# Redesigning a minibinder against a DUF6314 domain-containing protein

The target is a DUF6314 domain-containing protein from Alphaproteobacteria.

Target sequence: MHTTKIFDLLKGNWYFTRTIKGKPWSGRVIGEASFTAGNTGKNLSLLYRENGELITDNLTLQVYKEYIYIYKDSKIEIYFYHNGKQGDLFHIIKFEDTKESTYPWQAKASHLCGSDNYDTKYIFHNNKEKFEIKHTVKGVRKDYISNTVFKRSV

Starting minibinder, the first baseline: MTEEVEVEVPEDASAAEVARRIRRALRAEIPESVMETLEEILVVLLSMYGPYQYRLASVPDGDGRYVIDVRIRRSRTRRGYVIVTATIERR

Predicted structure:
Amino acid sequence: MHTTKIFDLLKGNWYFTRTIKGKPWSGRVIGEASFTAGNTGKNLSLLYRENGELITDNLTLQVYKEYIYIYKDSKIEIYFYHNGKQGDLFHIIKFEDTKESTYPWQAKASHLCGSDNYDTKYIFHNNKEKFEIKHTVKGVRKDYISNTVFKRSV
Amino acid sequence: MTEEVEVEVPEDASAAEVARRIRRALRAEIPESVMETLEEILVVLLSMYGPYQYRLASVPDGDGRYVIDVRIRRSRTRRGYVIVTATIERR
Repeated sequence: MHTTKIFDLLKGNWYFTRTIKGKPWSGRVIGEASFTAGNTGKNLSLLYRENGELITDNLTLQVYKEYIYIYKDSKIEIYFYHNGKQGDLFHIIKFEDTKESTYPWQAKASHLCGSDNYDTKYIFHNNKEKFEIKHTVKGVRKDYISNTVFKRSV
Repeated sequence: MTEEVEVEVPEDASAAEVARRIRRALRAEIPESVMETLEEILVVLLSMYGPYQYRLASVPDGDGRYVIDVRIRRSRTRRGYVIVTATIERR
């Protein structure tokens, strides 16, 4: 199954570059991320942690965020995560099991945060050393696209 | 000096409103340049998709420095609200 192969592929360390274009700001984040095995009982899990430098015209900031990815019922559930505690569900994704092995493998998810809409694509290529996450965000004070490219660390 | 303040705001609150609430909660006299930097940080962080749990450090000015750390998390008790925690330290 594509979803199981993707979950196993994610393990390890990654460099990333994130480009943000739109409102209220544009800029980028450059950093490192890791997926490490978690301890969540019966389900396989990966703790996602990223640390990076966020750069705009006016600011340079050190930023971080965390998620936990849980493999369950042939899907990946992605939750917000902070200080060892699982928070709200962010996305549930599944990659299709198709007869035709055609890259890229994609999963789509949506998340509604108040009046803000987050549409997301998770994109995996035949090159297992690279994947991408794209967000399209639209709301009252937000109208931007975020594209993150992950490349496996050496 | 180290001060940490916490404000609970609607998740769509403006950076300016959040900064005003943080200023009112602060006890120490904080330079305007530090408060302006805090507001710029809030513009960025409140606009980000996904987790509101970013941590930041910024060194703003002078012959000393202030370090700003901002964390944003979802409120567990009020749907559609976030909790913004700001730590301001003079070093």

Every structure and every outcome described here was computed by a structure prediction model; none has been tested in the laboratory.

## Y49F + R74M

The first variant joined Y49F, in a binder loop, to R74M, on the third binder strand. It was predicted to bind worse than the starting design, which remained the baseline.

In the baseline, Y49 hydrogen-bonded to the target's R18 and lay against Y118, H135 and S146. F49 kept Y118 and H135 and gained F90, but without a hydroxyl it lost the bond to R18. At the other site, R74 had formed a salt bridge with the target's D88, and M74 made only slight contact there. Methionine carries no charge to pair with an aspartate, which probably contributed to the loss, although the two substitutions were never separated.

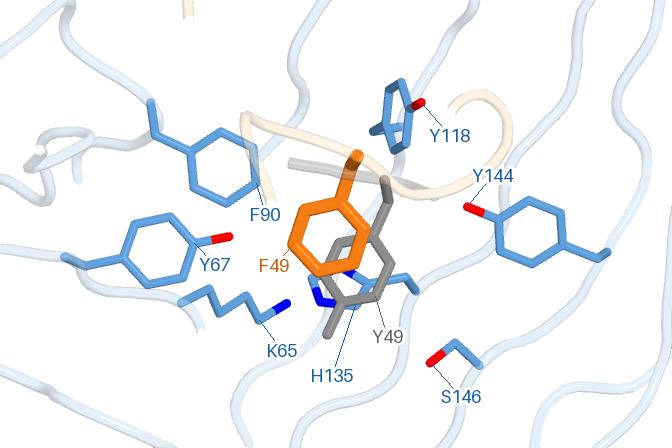
Y49F in close-up, with the old side chain in gray, the new one in orange and the target's K65, Y67, F90, Y118, H135, Y144 and S146 in blue. Only one of the repeated predictions is pictured each time, with dashes for its possible hydrogen bonds; some don't hold up in repeat predictions, and the text doesn't count them.

## E40W + V44Y + Y54D + R74Y

This variant changed two residues of the binder's second helix, E40W and V44Y, and two strand residues, Y54D and R74Y. It underperformed the baseline in silico, and none of the four was carried forward.

The helix seemed to gain. W40 touched the target's N58 as well as L59, and Y44 added T56, L59 and L61 to the old contacts with W25 and L54, with a hydrogen bond to T56. The strands fared differently: D54 left V63 and Y64 for H82, and Y74 gave up the salt bridge with D88 to rest on C113. The whole binder also shifted on the target, and V43 lost P24. The larger helix side chains may have forced that shift, so extra local contact did not guarantee a better prediction.

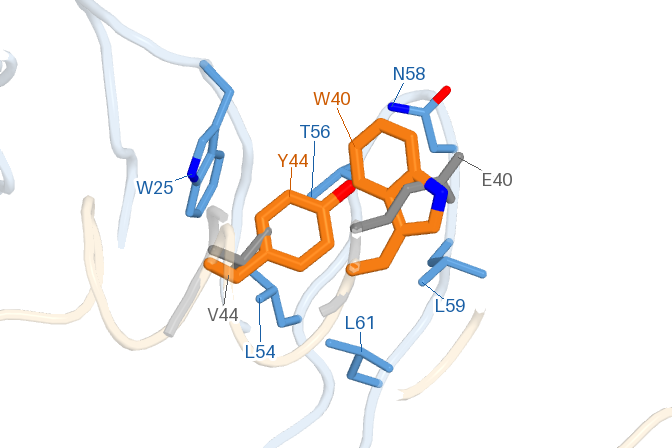
The substitutions V44Y and E40W beside the target's W25, L54, T56, N58, L59 and L61.

## S14T + Y49P + Y54M

Here two loop substitutions, S14T and Y49P, accompanied Y54M on the second strand. The combination was predicted to be neutral, and the baseline did not change.

T14 still contacted the target's R141, as S14 had. P49 could not reproduce the tyrosine's hydrogen bond to R18, but it touched F90, Y118 and H135. M54 kept Y64 and lost V63. Elsewhere, the backbone of S47 formed a new hydrogen bond to Y118, and R74 made closer contact with D88. These gains may have offset the lost bond to R18.

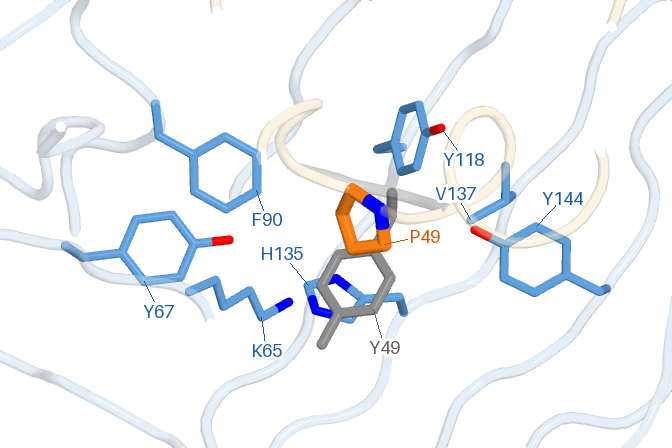
Y49P in close-up, with the target's K65, Y67, F90, V137, Y118, H135 and Y144.

## E11R + Y54N

E11R, in a binder loop, was paired with Y54N on the second strand. The variant was predicted to perform about as well as the baseline, which was kept.

E11 had contacted the target's C113 and G114, and its side chain had hydrogen-bonded to the backbone of G114. R11 held on to C113 alone. N54 gave up V63 but stayed against Y64 and hydrogen-bonded to it. Asparagine is smaller than tyrosine but polar, so the new bond plausibly made up for some of the lost surface. R74 also gained contact with D88.

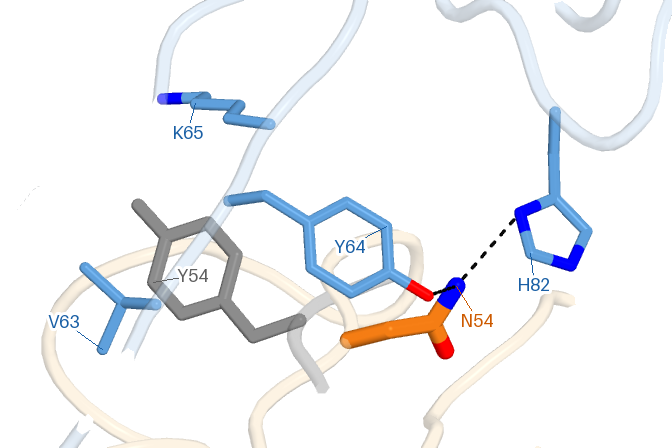
Y54N and the surrounding target residues V63, Y64, K65 and H82.

## V43N + R55E

V43N lay on the second helix and R55E on the second strand. Together they were predicted to be neutral, and neither entered the baseline.

V43 had rested against the target's P24; the polar N43 made only passing contact with P24 and W25. R55 had been close to Q62, V63 and Y64 without firm contact, and E55 kept only a light touch on Q62. Since both residues began with modest roles, there was probably little to lose.

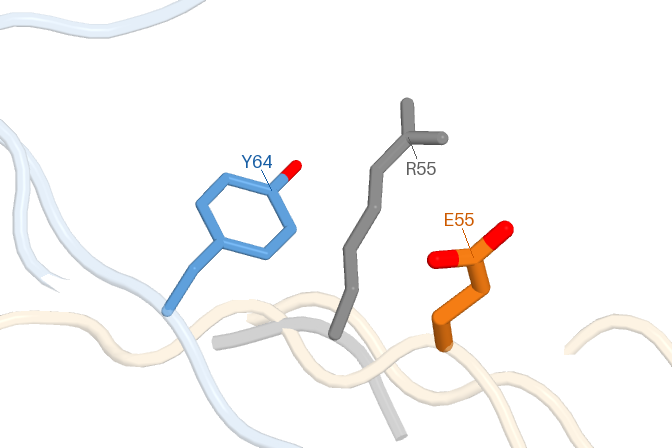
R55E in close-up beside the target's Y64.

## G50A + Q53E + Y54F + L56A

This variant combined G50A, in the loop before the second strand, with Q53E, Y54F and L56A on that strand. No clear change in binding was predicted, and the baseline stood.

A50 gained contact with the target's K65. E53 settled against Y64, and the two backbones hydrogen-bonded to each other. F54 moved from V63 and Y64 to L61, the residue that L56 had covered. A56 touched nothing on the target, as might be expected of so small a side chain. F54 may have compensated by taking over L61.

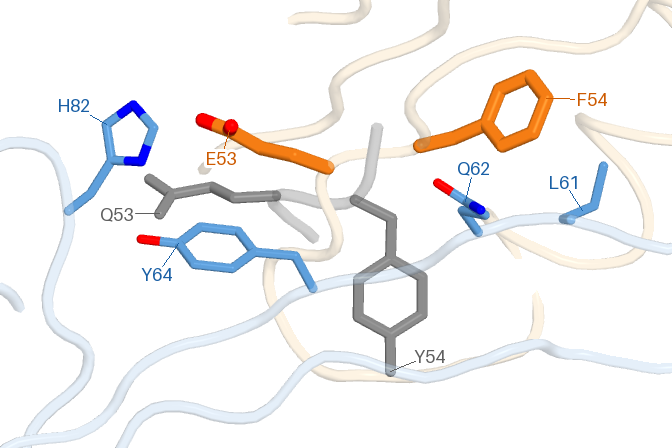
Q53E and Y54F near the target's L61, Q62, Y64 and H82, with the old binder laid onto the new pose.

## I41Y + S47V + Y49V + G50Y

I41Y and S47V fell on the second helix, Y49V and G50Y in the loop after it. The group was predicted to impair binding, so all four were dropped.

Y41 still covered the target's L61. V47 kept P24 and its backbone hydrogen bond to Y144, and touched W25 and K142, but it lost the serine's side-chain bond to W25. V49 lost the bond to R18, while its backbone gained bonds to Y118 and Y144. Y50 spread over F80, F90, H111 and Y118. Valine cannot hydrogen-bond through its side chain, so the loss at W25 is one plausible cost. The many new contacts leave the overall result only partly explained.

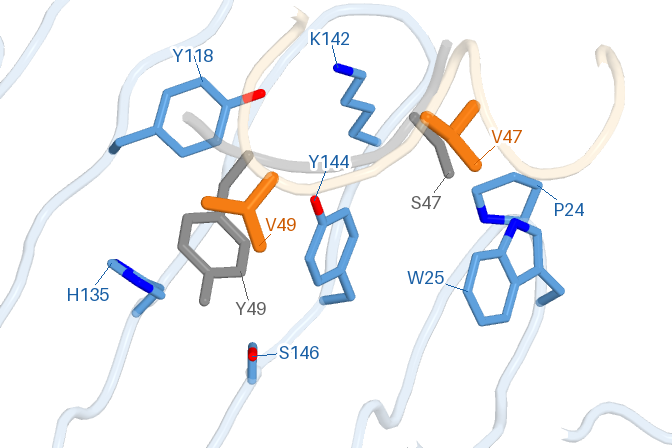
Y49V and S47V, shown with the target's P24, W25, Y118, H135, K142, Y144 and S146.

## D12L + Q53Y

D12L changed a loop residue and Q53Y one on the second strand. The pair was predicted to be neutral, leaving the baseline in place.

The bond between position 12 and the target's R141 came from the binder's backbone, and L12 kept it. That probably explains why losing the aspartate's charge mattered little. Y53 made firmer contact with Y64 and K65 than Q53 had. Nearby, R55 and the target's Q62 formed a backbone-to-backbone hydrogen bond, while E11 lost its packing against G114.

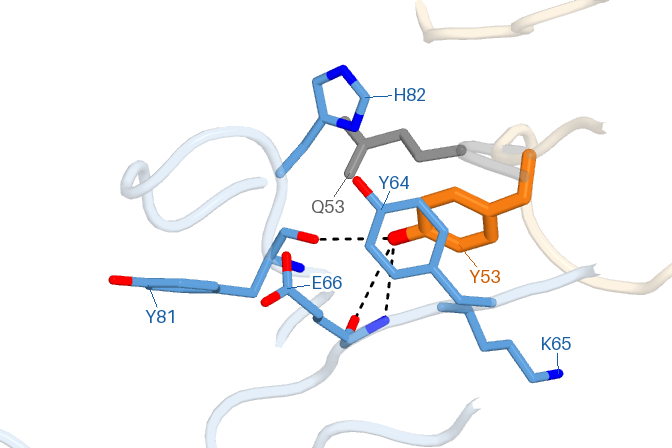
Q53Y in close-up, with the target's Y64, K65, E66, Y81 and H82.

## I41V + M48L + Y49I + R73W

This variant brought together I41V on the second helix, M48L and Y49I in the following loop, and R73W on the third strand. It outperformed the baseline in silico, and all four substitutions became part of the new baseline.

V41 kept the target's L61 and added L59. L48 touched W25 more lightly than M48 had, with slight contacts to L54, Y118, K142 and Y144. I49 gave up the bond to R18 and the contact with S146, but reached F90 and V137 while holding Y118 and H135. R73 had touched nothing on the target; W73 lay against H82. That added aromatic surface probably helped, though the share due to each substitution is unknown.

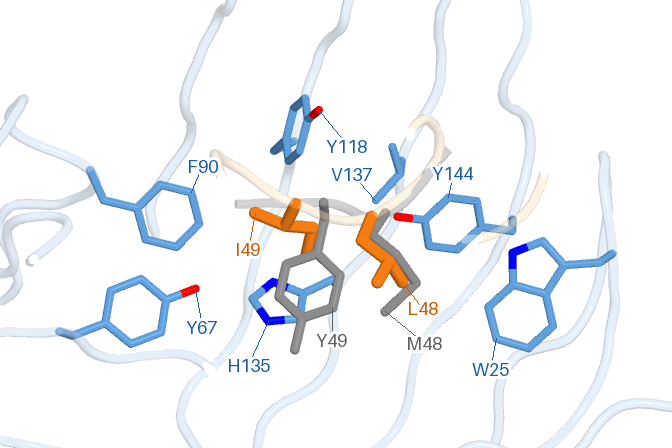
Y49I and M48L among the target's W25, Y67, F90, Y118, H135, V137 and Y144.

## V43R + I49P

V43R, on the second helix, was tested with I49P in the loop. The variant was predicted to bind worse than the new baseline, which was retained.

R43 lost the valine's firm contact with the target's P24. P49 kept Y118 and H135 and gained Y144, but no longer reached F90 or V137. The binder shifted as a whole: V41 lost L59, while P51 came against C113, Q53 against F80, and the backbone of V44 hydrogen-bonded to W25. The new contacts apparently did not repay the lost ones, but the shift makes it impossible to blame either substitution.

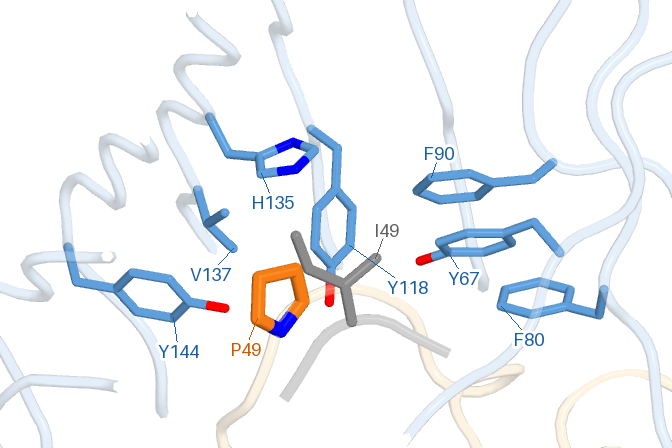
I49P beside the target's Y67, F80, F90, Y118, H135, V137 and Y144.

## E40I + L45M + L48Y

E40I and L45M changed the second helix, and L48Y the loop at its end. The three together were predicted to be deleterious and were not carried forward.

I40 still covered the target's L59, and M45 lost what slight contact L45 had with L61 and V63. Y48 gained a great deal: a hydrogen bond to R18 and contacts with R18, I20, W25, V29 and L54. Yet V41 lost L59 and I49 lost V137. The bulk of the tyrosine may have disturbed these neighbors, making its own contacts a poor bargain.

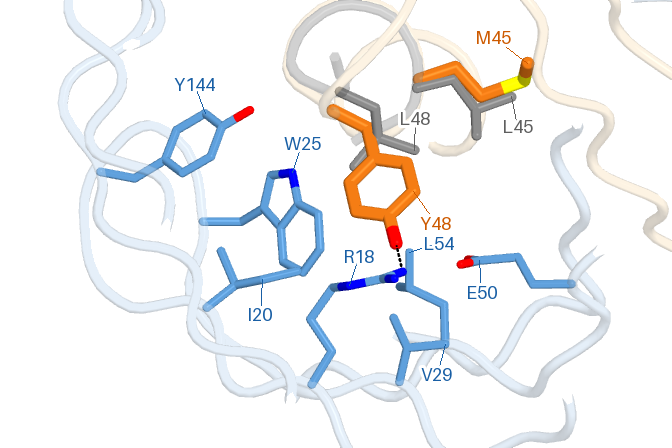
L48Y and L45M near the target's R18, I20, W25, V29, E50, L54 and Y144.

## Q53H + R55I

Both substitutions, Q53H and R55I, were on the second strand. The variant was predicted to be neutral, and the baseline remained unchanged.

In this baseline, Q53 hydrogen-bonded to the target's Y64 and H82, and its backbone paired with that of Y64. H53 kept a side-chain bond to the Y64 backbone and moved against K65. R55 had shared a backbone-to-backbone bond with Q62; I55 lost it but covered L61 and V63. Nonpolar contact from isoleucine plausibly balanced some of the missing hydrogen bonds.

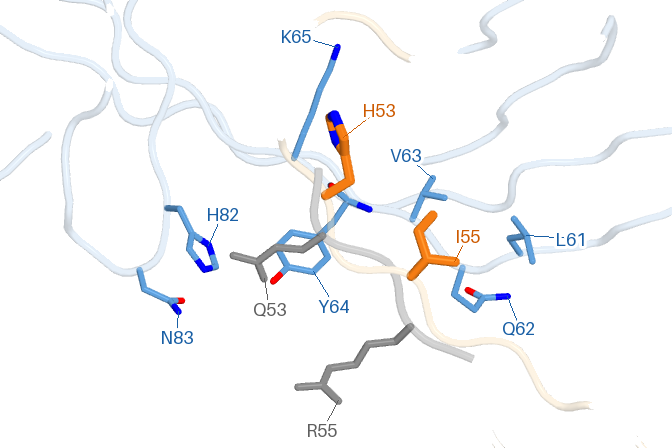
Q53H and R55I, with the target's L61, Q62, V63, Y64, K65, H82 and N83.

## L48M + Q53D + A57R

L48M altered the loop, while Q53D and A57R altered the second strand. The variant underperformed the baseline in silico, and its substitutions were discarded.

M48 made firmer contact with the target's W25 and L54 than L48 had. D53 stayed against Y64 but lost every hydrogen bond Q53 had made to Y64 and H82. R57 lost the alanine's light touch on L61, and I49 lost H135 and V137. Aspartate is shorter than glutamine, which may explain the lost reach to H82, but the three effects cannot be separated.

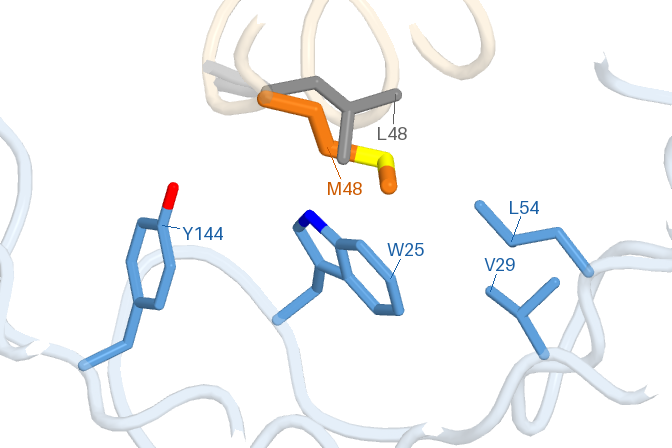
L48M in close-up, with the target's W25, V29, L54 and Y144.

## Y54M + R74Q

Y54M sat on the second strand and R74Q on the third. This pair was predicted to improve binding, and both substitutions joined the baseline.

Y54 had covered the target's L61 and V63, whereas M54 only grazed Q62 and V63. The more substantial exchange was at position 74. R74 had held D88 through a salt bridge; Q74 gave up the charge but hydrogen-bonded to both the side chain and the backbone of D88. An uncharged polar side chain may therefore suit this spot, although Y54M could also have contributed.

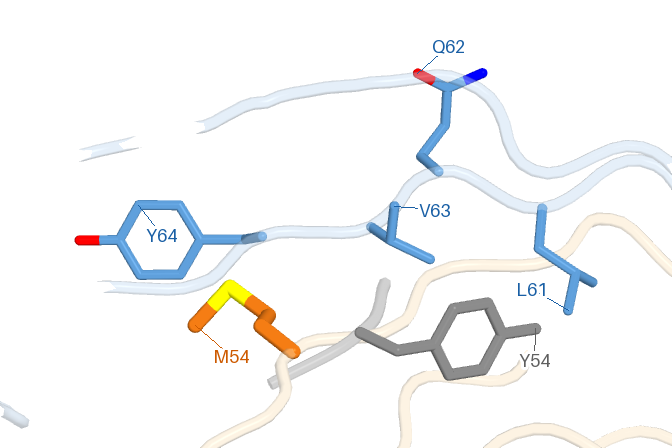
Y54M and the target's L61, Q62, V63 and Y64.

## S47Q + I49M + Y52L + R76K

This variant carried S47Q on the second helix, I49M in the loop, Y52L on the second strand and R76K in a later loop. It was predicted to bind far worse than the baseline, and none of the four was kept.

Q47 preserved the bond to the target's W25, but its backbone bonded to K142 instead of Y144. M49 lost F90, H135, V137 and the backbone bond to K65, keeping only faint contact with Y118 and K142. L52 rested on K65, and K76 formed a salt bridge with D88. S14 lost R141. Methionine is nonpolar like isoleucine, so polarity does not explain the failure; the broad loss of contact around position 49 is a likelier contributor.

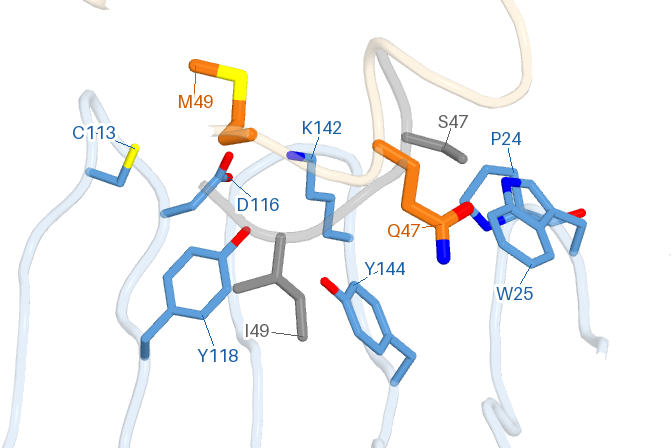
I49M and S47Q near the target's P24, W25, C113, D116, Y118, K142 and Y144, with the old binder laid onto the new pose.

## I49K + Y52F

I49K changed the loop and Y52F the start of the second strand. The variant was predicted to be deleterious, so the baseline stayed.

K49 touched the target's F80, F90, H111, C113 and Y118 and hydrogen-bonded to H111, but it lost H135, V137 and the backbone bond to K65. F52 moved against F80 and G87, and Q74 lost its bond to the D88 backbone. Placing a charged lysine among mostly aromatic neighbors was probably unfavorable, even with a new hydrogen bond.

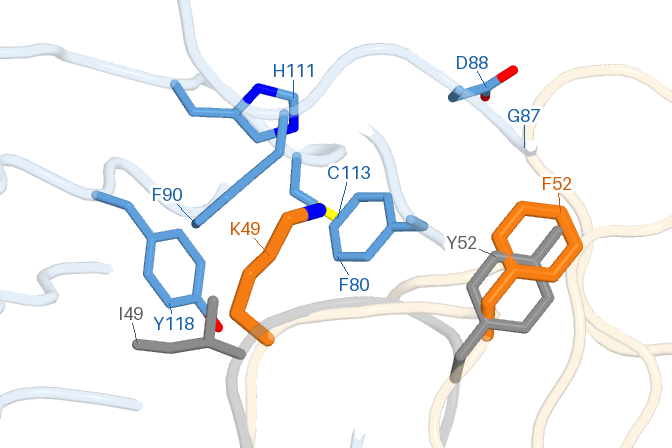
I49K and Y52F among the target's F80, G87, D88, F90, H111, C113 and Y118.

## L45I + R76E + R91V

L45I was on the second helix, R76E in a loop and R91V at the binder's final residue. The variant was predicted to bind better than the baseline, and all three substitutions were adopted.

Neither I45 nor V91 touched the target, and nor had the residues they replaced. R76 had placed a positive charge near the target's K85; E76 put a negative one there, though with only slight contact. Removing that like-charge repulsion probably helped. Elsewhere, Y52 hydrogen-bonded to E50, the backbone of P51 bonded to K65, and L56 covered L61. The contacts do not show which substitution brought these about.

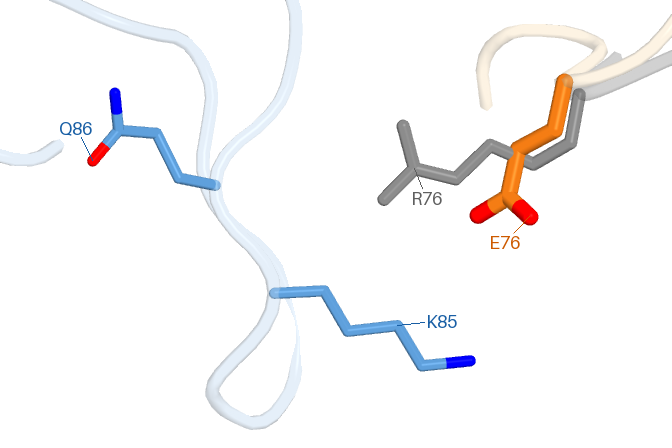
R76E in close-up beside the target's K85 and Q86.

## The final design

This last variant was the best overall, and was predicted to bind far better than the starting design. It carried I41V, L45I, M48L, Y49I, Y54M, R73W, R74Q, R76E and R91V.

Final sequence: MTEEVEVEVPEDASAAEVARRIRRALRAEIPESVMETLEEVLVVILSLIGPYQMRLASVPDGDGRYVIDVRIWQSETRRGYVIVTATIERV

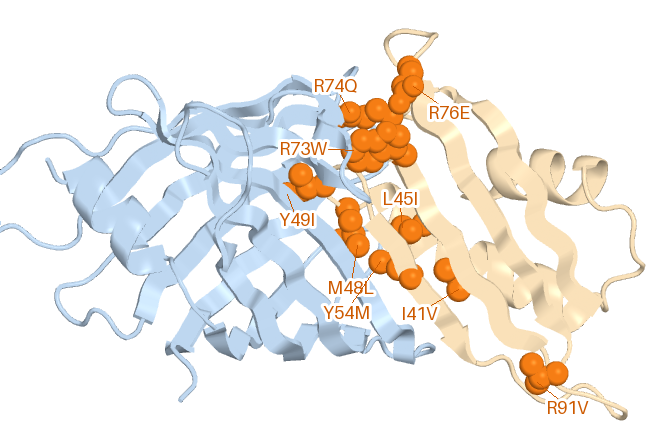
The whole complex, with the target in pale blue, the binder in pale orange and the side chains that differ from the start shown as orange spheres.

## What this target wants from a binder

The predictions favored a compact nonpolar residue at position 49, against the target's F80, F90, Y118, H135 and V137. Isoleucine was in every improved design, and replacing it with proline, methionine or lysine always accompanied a worse prediction. Valine also appeared in a losing group, so being small and nonpolar was not enough. Each of these changes had companions, so the preference is strong but not proven.

On the second helix, V43, V44 and S47 covered P24, W25 and L54, with S47 also hydrogen-bonding to W25. Valine or glutamine at position 47 appeared only in losing groups, which favors keeping the serine. Position 43 tolerated asparagine in one pair, while arginine there coincided with a loss. Large aromatic residues at positions 40, 44 and 48 added contacts without a better prediction, so bulk is best used cautiously here.

On the third strand, W73 offered aromatic surface to F80, Y81, H82 and G87. Position 74 needs a partner for D88: glutamine, which hydrogen-bonded to it, was in a winning pair, while methionine and tyrosine were in losing groups. Near K85, a negative charge at position 76 looks preferable to a positive one, though the evidence again comes from combined substitutions.

The second strand was more forgiving. Positions 53, 54 and 55 each accepted several side chains without a clear change, although aspartate at 53 or 54 appeared only in losing groups. Y52 is worth keeping for its hydrogen bonds to R18 and E50, since leucine and phenylalanine there both accompanied losses. In the first loop, the backbone of residue 12 supplied the bond to R141, leaving its side chain freer to vary.

Above all, the predictions did not favor simply adding contacts. Several variants gained them and still fell behind, often when neighboring contacts were lost or the whole binder shifted.